Side-chain substitutions in a minibinder against an HMA domain-containing protein

The target was an HMA domain-containing protein from Planctomycetia.

Target sequence: MLALLMLLAVAAPQSNAAPPAQSQPQTQTANKPLPPGVVQVQLDSLHCPSCAKQIARNLYKTPGVMRVRTDMKKDQVWITAQPKKQLDLAQVWQATKIKDAAPVTLRIGDRVFAAKDFEKAAETAARSTPAAQR

Starting binder sequence: SSLDKLYEKAKKFEEELEKVAATNDDAKAILAYHREFIKRIAAKIAAGGDVSEDEEDMLELELEGFKNKLKNIKNQ

A model of the two together, with the target as the first chain:
Amino acid sequence: MLALLMLLAVAAPQSNAAPPAQSQPQTQTANKPLPPGVVQVQLDSLHCPSCAKQIARNLYKTPGVMRVRTDMKKDQVWITAQPKKQLDLAQVWQATKIKDAAPVTLRIGDRVFAAKDFEKAAETAARSTPAAQR
Amino acid sequence: SSLDKLYEKAKKFEEELEKVAATNDDAKAILAYHREFIKRIAAKIAAGGDVSEDEEDMLELELEGFKNKLKNIKNQ
């Protein structure tokens, strides 16, 4: 009697085959948190010194930016914030967009942001903000 | 060398920044960072002073950043 019902129960294992969560849940602790006031921007490409200088020039005009370092071997920009000033991460992101380079991720503390976080969140906020006040 | 000229520019700007920092707390914070910047230039000179033209240009941009911050304070 017990053996007949076991054959029907076998179907349960395959329904448990969870799809592989090919995750990119990238608020990652796998990398050590960045020090307070430090922001890292990963670019898709940073191979030319004039591009690095243009990004640095843009960032030095961005409120709250104290120091900029570039790493052309890793395609990265490292930013130190001015004390007591909040960085507007969207302004930092935009300052790294030039004709020959675009930001891919921005890291601050233990958080990682991608292009979707700056473009979709800003678009959604603008459309869902009915308060067009004076 | 050109790092020596940059050091002299930075020291001259430190004097201007010190005058404002005597009565302005934002300028005091900027002054502390500018002094660290001067120390970094001095360390590069002590290490032989051989930096690329691109690295020197990046240091010049950082100095212009301090000058812009002081201008913003004076215009408030």

All structures and binding effects described here were predicted by computation, and none was measured.

The first variant, D57E/E62R, altered the binder's third helix, where D57 formed a salt bridge with target K53 and E62 lay against target Y60 and R67. Predicted binding deteriorated sharply, and the starting design remained the parent sequence. The variant could not be placed reliably on the target. An arginine near target R67 may have been repelled, although the longer acid at 57 could also have contributed.

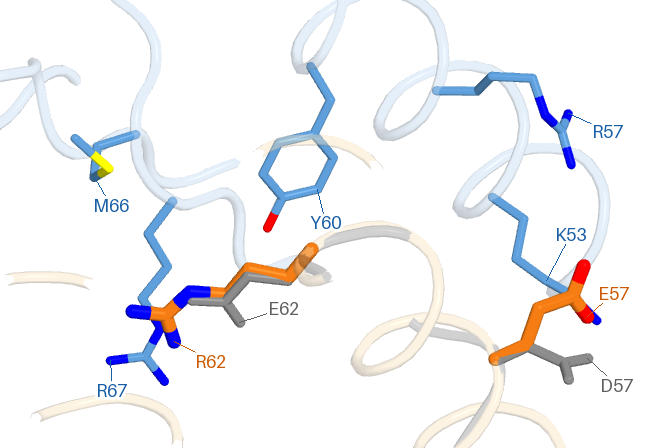
D57E/E62R overlaid on the parent's pose near target K53, Y60 and R67, with old side chains in gray, new ones in orange and target residues in blue. Here and below, any dashes link polar atoms that lie close in one sampled model; the text goes by what most predictions agree on, which may be fewer bonds.

L61R/F66K replaced binder L61, which rested on K53, R57 and Y60 of a target helix, and binder F66, which touched M66 on a target strand. The pair seemed to strongly disfavor complex formation, and no dependable binding mode emerged. Both substitutions traded nonpolar contact for positive charge, probably a poor exchange beside the target's own basic residues.

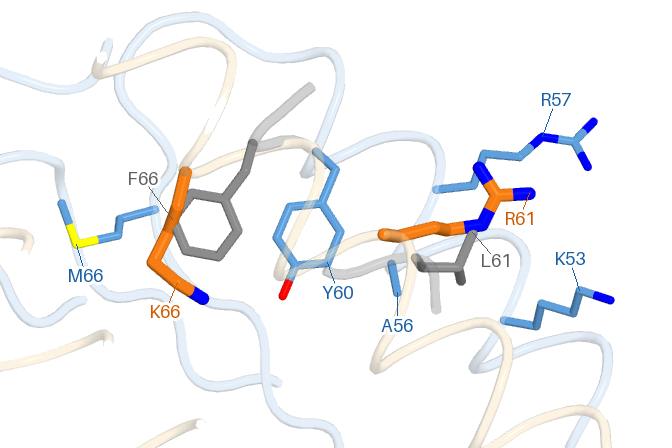
L61R/F66K with target K53, R57, Y60 and M66.

In M58D/E62D, the binder gave up a methionine lying against target K53 and A56, and the glutamate beside target Y60 and R67 was shortened. This sequence was predicted to bind far more loosely, with no well-defined position on the target. Acids might appear suited to a basic surface, but aspartate probably lacked the reach and nonpolar area of the residues it replaced.

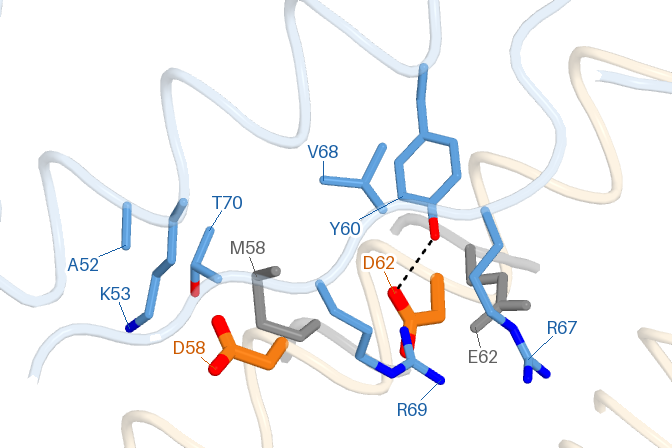
M58D/E62D with target K53, Y60, R67 and T70.

D54E/E62F changed binder D54, which touched target P49 and paired with K53, together with E62 beside target Y60 and R67. Modelled recognition of the target was much poorer. The arrangement of the complex was too uncertain to reveal new contacts, so the cost of the longer acid could not be separated from that of the rigid ring.

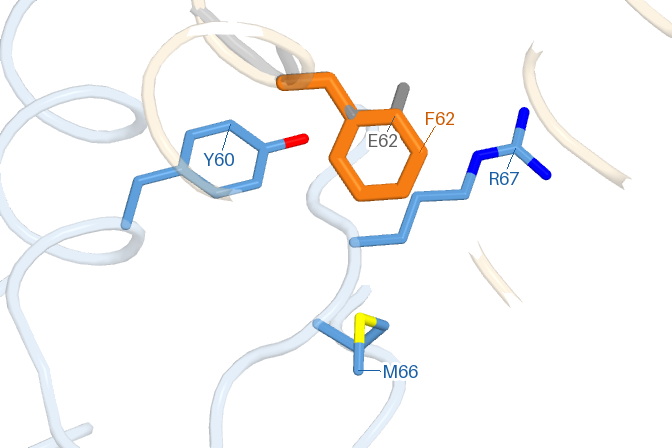
E62F overlaid on the parent's pose beside target Y60, M66 and R67.

R40F/D54V removed R40 of the binder's second helix, which lay against the like-charged target R67, and again replaced D54 beside target P49 and K53. The substitutions were expected to lower affinity greatly. F40 found no lasting partner, and V54 kept only the contact with P49. Any relief of repulsion, and a new salt bridge from binder E62 to target R69, apparently failed to offset the lost contacts with K53 and R67.

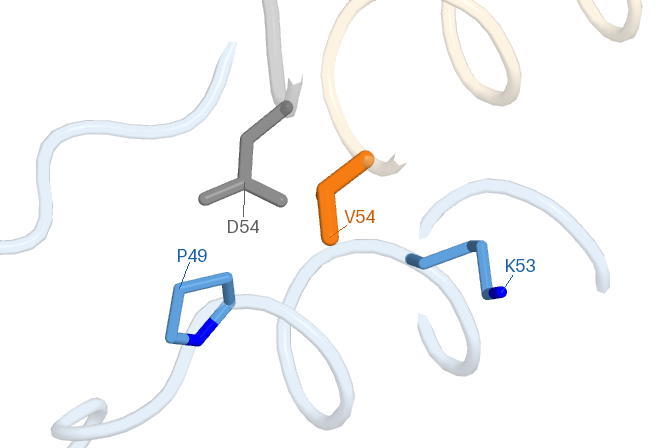
D54V with target P49 and K53.

Y33F/L61K removed the hydroxyl from binder Y33, which sat against target M66, T80 and P83, and replaced the leucine resting on target K53, R57 and Y60. Computed binding fell steeply, and no trustworthy complex was obtained. Suspicion fell mainly on the lysine, since it again brought positive charge to a site flanked by two basic target residues.

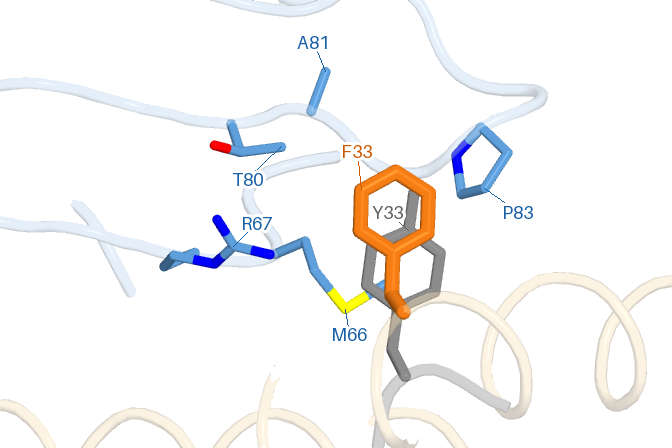
Y33F with target M66, T80 and P83.

A29D/F66L changed binder A29, a second-helix residue with no consistent target contact, and F66, which touched target M66. Relative to the parent sequence, it seemed to favor complex formation, and it became the new parent. D29 reached target P83 and formed a salt bridge with K84, while L66 only grazed M66. Binder Y33 exchanged its contact with target P83 for one with R67. The added charge pair was a plausible source of the gain, though it was not tested alone.

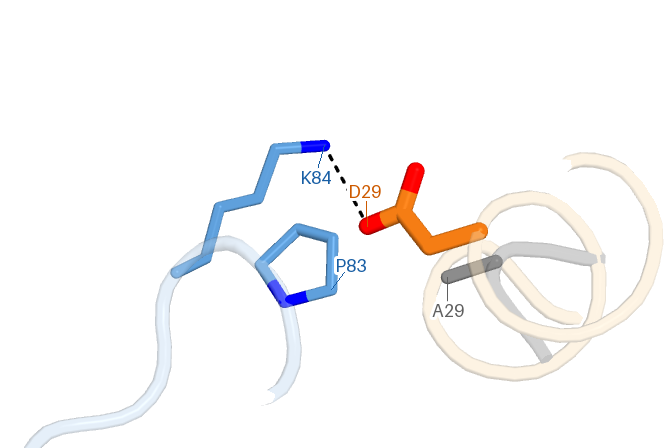
A29D with target P83 and K84.

Y33F/L66Y was then made in this background, where binder Y33 lay on target M66 and R67 and L66 made only marginal contact with M66. The sequence was predicted to bind more tightly and was carried forward as the parent, with D29 retained. F33 settled against target M66, T80 and P83, and Y66 both packed against M66 and hydrogen-bonded to its backbone. Binder D26 and D29 gained hydrogen bonds to target Q82, while D29 lost its salt bridge. The two rings probably enclosed the methionine more effectively, but their shares of the benefit were unresolved.

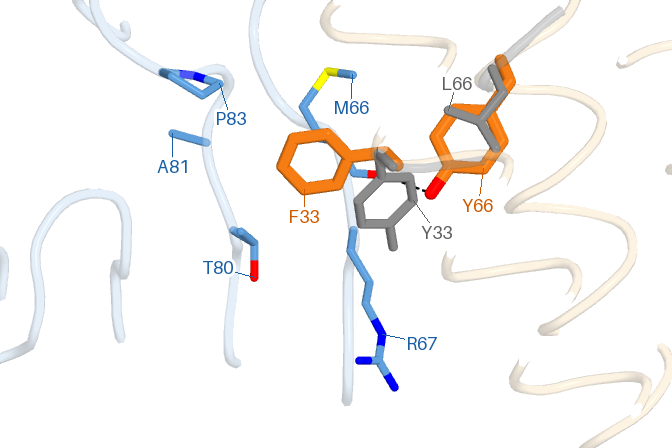
Y33F/L66Y with target M66, T80 and P83.

F33Y/E62F restored the hydroxyl on the binder ring contacting target M66, T80 and P83, and replaced E62, which now touched only target Y60. Predicted recognition was far poorer. Y33 traded P83 for R67, and F62 remained against Y60. These modest shifts did not explain so large a loss, although the earlier variant containing F62 had fared similarly.

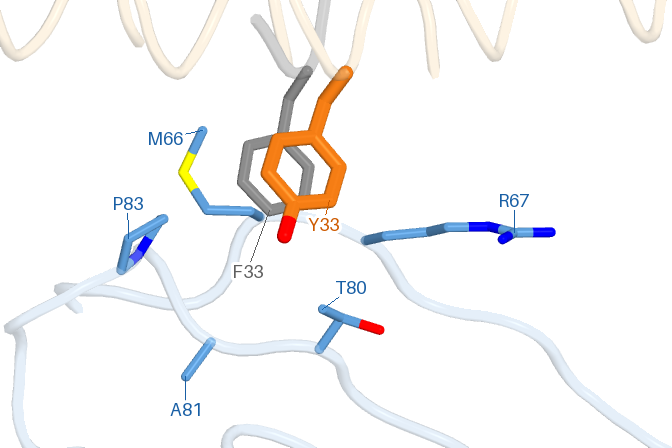
F33Y with target M66, R67, T80 and P83.

I30N/E62F combined the same replacement beside target Y60 with a substitution of binder I30, another neighbor of target M66. A large drop in affinity was expected, and the binder took up no reliable position. Asparagine may have disrupted the nonpolar cluster around the methionine. F62 had also now accompanied a severe loss with each of three different partners, suggesting that this site tolerated the ring poorly.

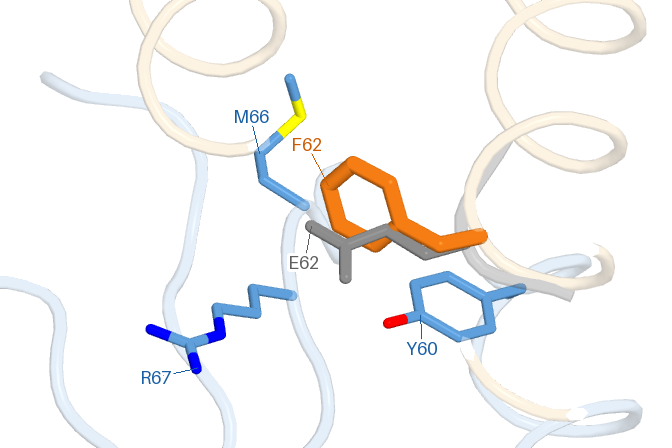
E62F superimposed on the parent's pose near target Y60, M66 and R67.

F33Y/M58Y placed tyrosines at binder F33, against target M66, T80 and P83, and at M58, against target K53 and A56. Binding was predicted to deteriorate. Y58 preserved the methionine's contacts and added a hydrogen bond to target T70, but Y33 no longer reached P83, and binder D54 lost contact with target P49. The bulkier side chains may have displaced their neighbors, outweighing the new bond.

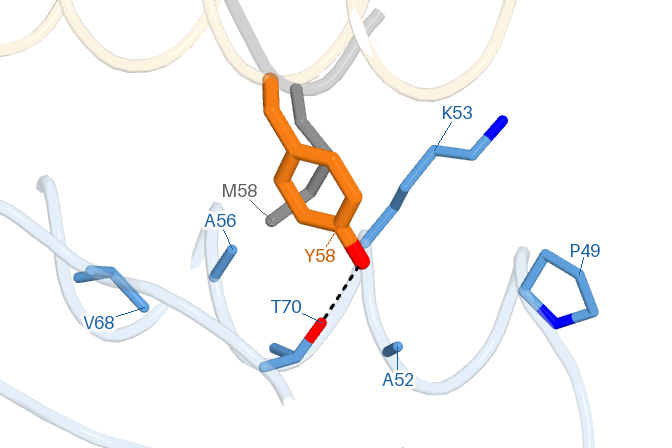
M58Y with target K53, A56 and T70.

E62P/Y66E replaced the binder glutamate on target Y60 and the tyrosine bonded to the backbone of target M66. The combination appeared to disfavor complex formation. P62 touched Y60 and R67, and E66 formed a salt bridge with R67 while still touching M66, but the backbone bond was gone. Binder D26 and D29 also left target Q82, with D29 returning to K84. The new charge pairs seemingly did not repay these losses, and proline may have strained the third helix.

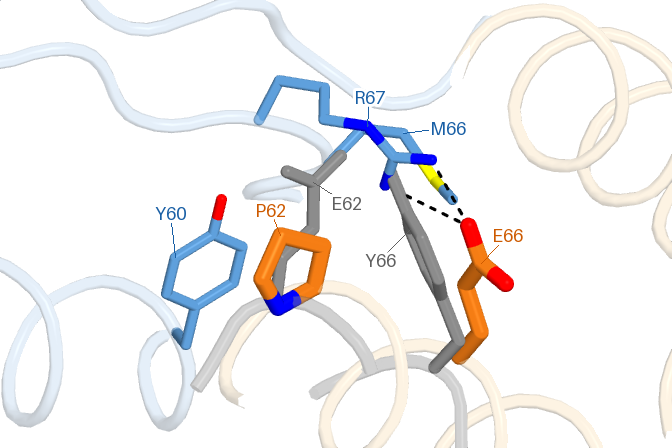
E62P/Y66E with target Y60, M66 and R67.

D26P/F33D altered the second helix, where binder D26 hydrogen-bonded to target Q82 and F33 covered target M66, T80 and P83. The modelled sequence bound much more loosely. P26 made no persistent contact, and D33 reached only M66. Binder D29 lost Q82 and I30 lost M66, suggesting that this end of the interface loosened as a unit when both the ring and the polar anchor were removed.

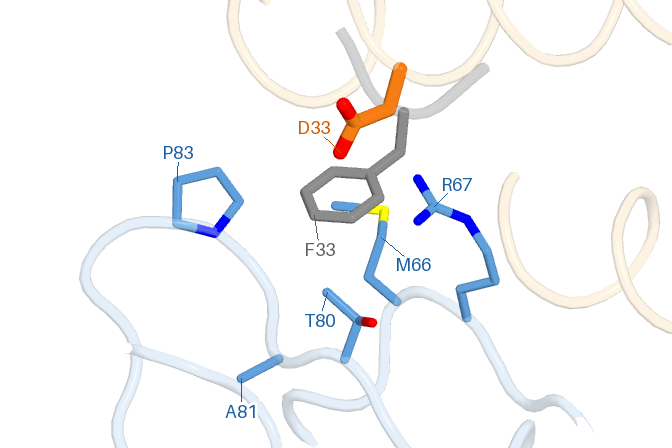
F33D with target M66, T80 and P83.

In D26S/D57P, the replaced binder residues were D26, bonded to target Q82, and D57, paired with target K53. Recognition was computed to be far poorer. S26 maintained the hydrogen bond and P57 still touched K53, but neither position 57 nor binder D54 now formed a salt bridge with it. That loss, together with a proline that cannot donate a helical hydrogen bond, was the likelier cause.

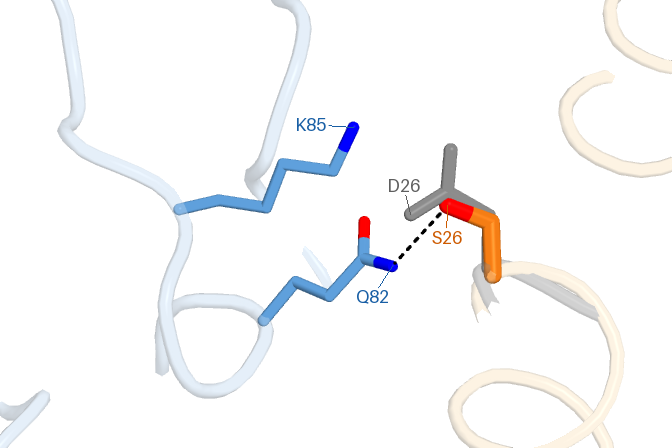
D26S with target Q82 and K85.

M58K/K69R changed binder M58, on target K53 and A56, and binder K69, which touched target M66 and hydrogen-bonded to the backbone at Y60 and V65. It was expected to reduce affinity substantially. K58 bonded to target T70 but abandoned the methionine's contacts, while the new arginine bonded to the backbone at target T62 and V65. Lost packing and added positive charge near K53 offered one explanation, although the arginine could not be cleared.

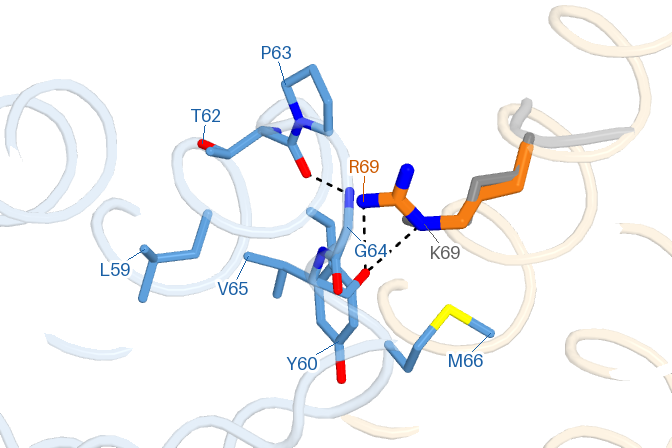
K69R with target Y60, T62, V65 and M66.

D26E/L61R lengthened the binder acid bonded to target Q82 and replaced the leucine on target K53, R57 and Y60. Predicted binding declined steeply. E26 kept its hydrogen bond and gained a salt bridge with target K85, but R61 lay close to the like-charged R57 and no longer touched K53. Binder D57 lost its salt bridge, and D29 left Q82. Repulsion at position 61 would fit all three variants that carried a basic residue there.

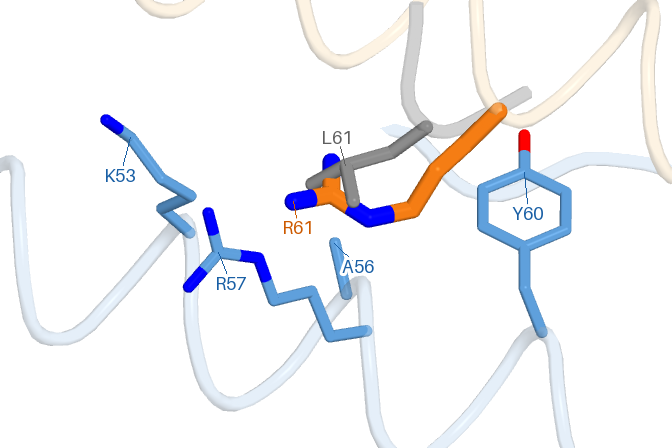
L61R with target K53, R57 and Y60.

D54W/E62Q removed two binder acids, D54, which touched target P49 and paired with K53, and E62, which lay on target Y60. Complex formation seemed essentially unaffected, and the parent sequence was kept. W54 spread across target P49, A52, K53 and M72 and hydrogen-bonded to the backbone of P49, while Q62 stayed on Y60. The broader contact may have compensated for the missing salt bridge and for binder L61 losing Y60.

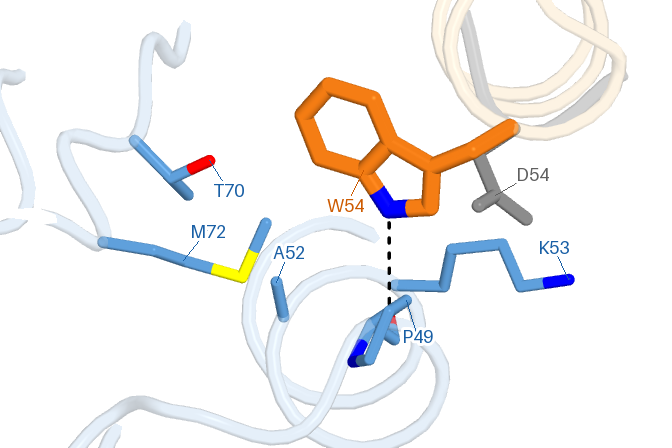
D54W with target P49, A52, K53 and M72.

The best design overall was the variant carrying A29D/Y33F/F66Y relative to the start. It was predicted to bind far better than the starting design, through a confidently modelled interface.

Final binder sequence: SSLDKLYEKAKKFEEELEKVAATNDDAKDILAFHREFIKRIAAKIAAGGDVSEDEEDMLELELEGYKNKLKNIKNQ

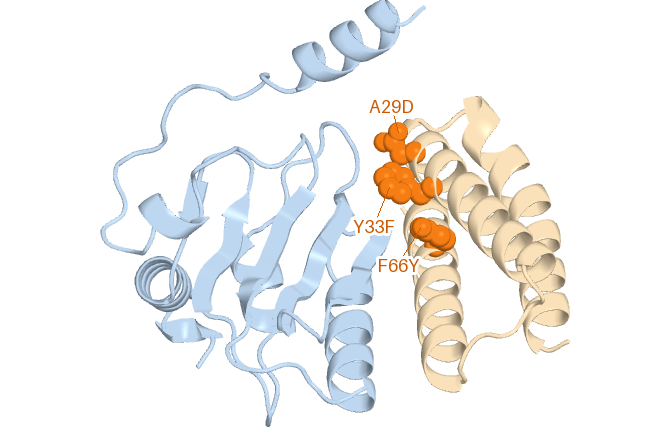
The final complex, with the target in pale blue, the binder in pale orange and the side chains that differ from the start as orange spheres.

The predictions favored a binder that surrounded target M66 with nonpolar surface, using isoleucine at 30, phenylalanine at 33 and tyrosine at 66. Binder Y66 and K69 added hydrogen bonds to the target backbone, and aspartates at 26 and 29 engaged Q82 in the neighboring loop. Along the target helix, the preferred arrangement had nonpolar side chains at binder positions 58 and 61, with aspartates at 54 and 57 paired to K53. Tryptophan at 54 and glutamine at 62 were tolerated together, suggesting that broad packing could replace one salt bridge and that position 62 suited a flexible polar residue, with or without a negative charge.

The predictions disfavored variants with a basic residue at 61, a charge at 58 or 33, phenylalanine at 62, or proline in the contacting helices. Because substitutions were always made in pairs, these preferences remained inferences. New salt bridges and hydrogen bonds repeatedly failed to rescue variants that gave up existing contacts, and the predicted gains came from adding polar contacts while keeping target M66 covered and K53 paired.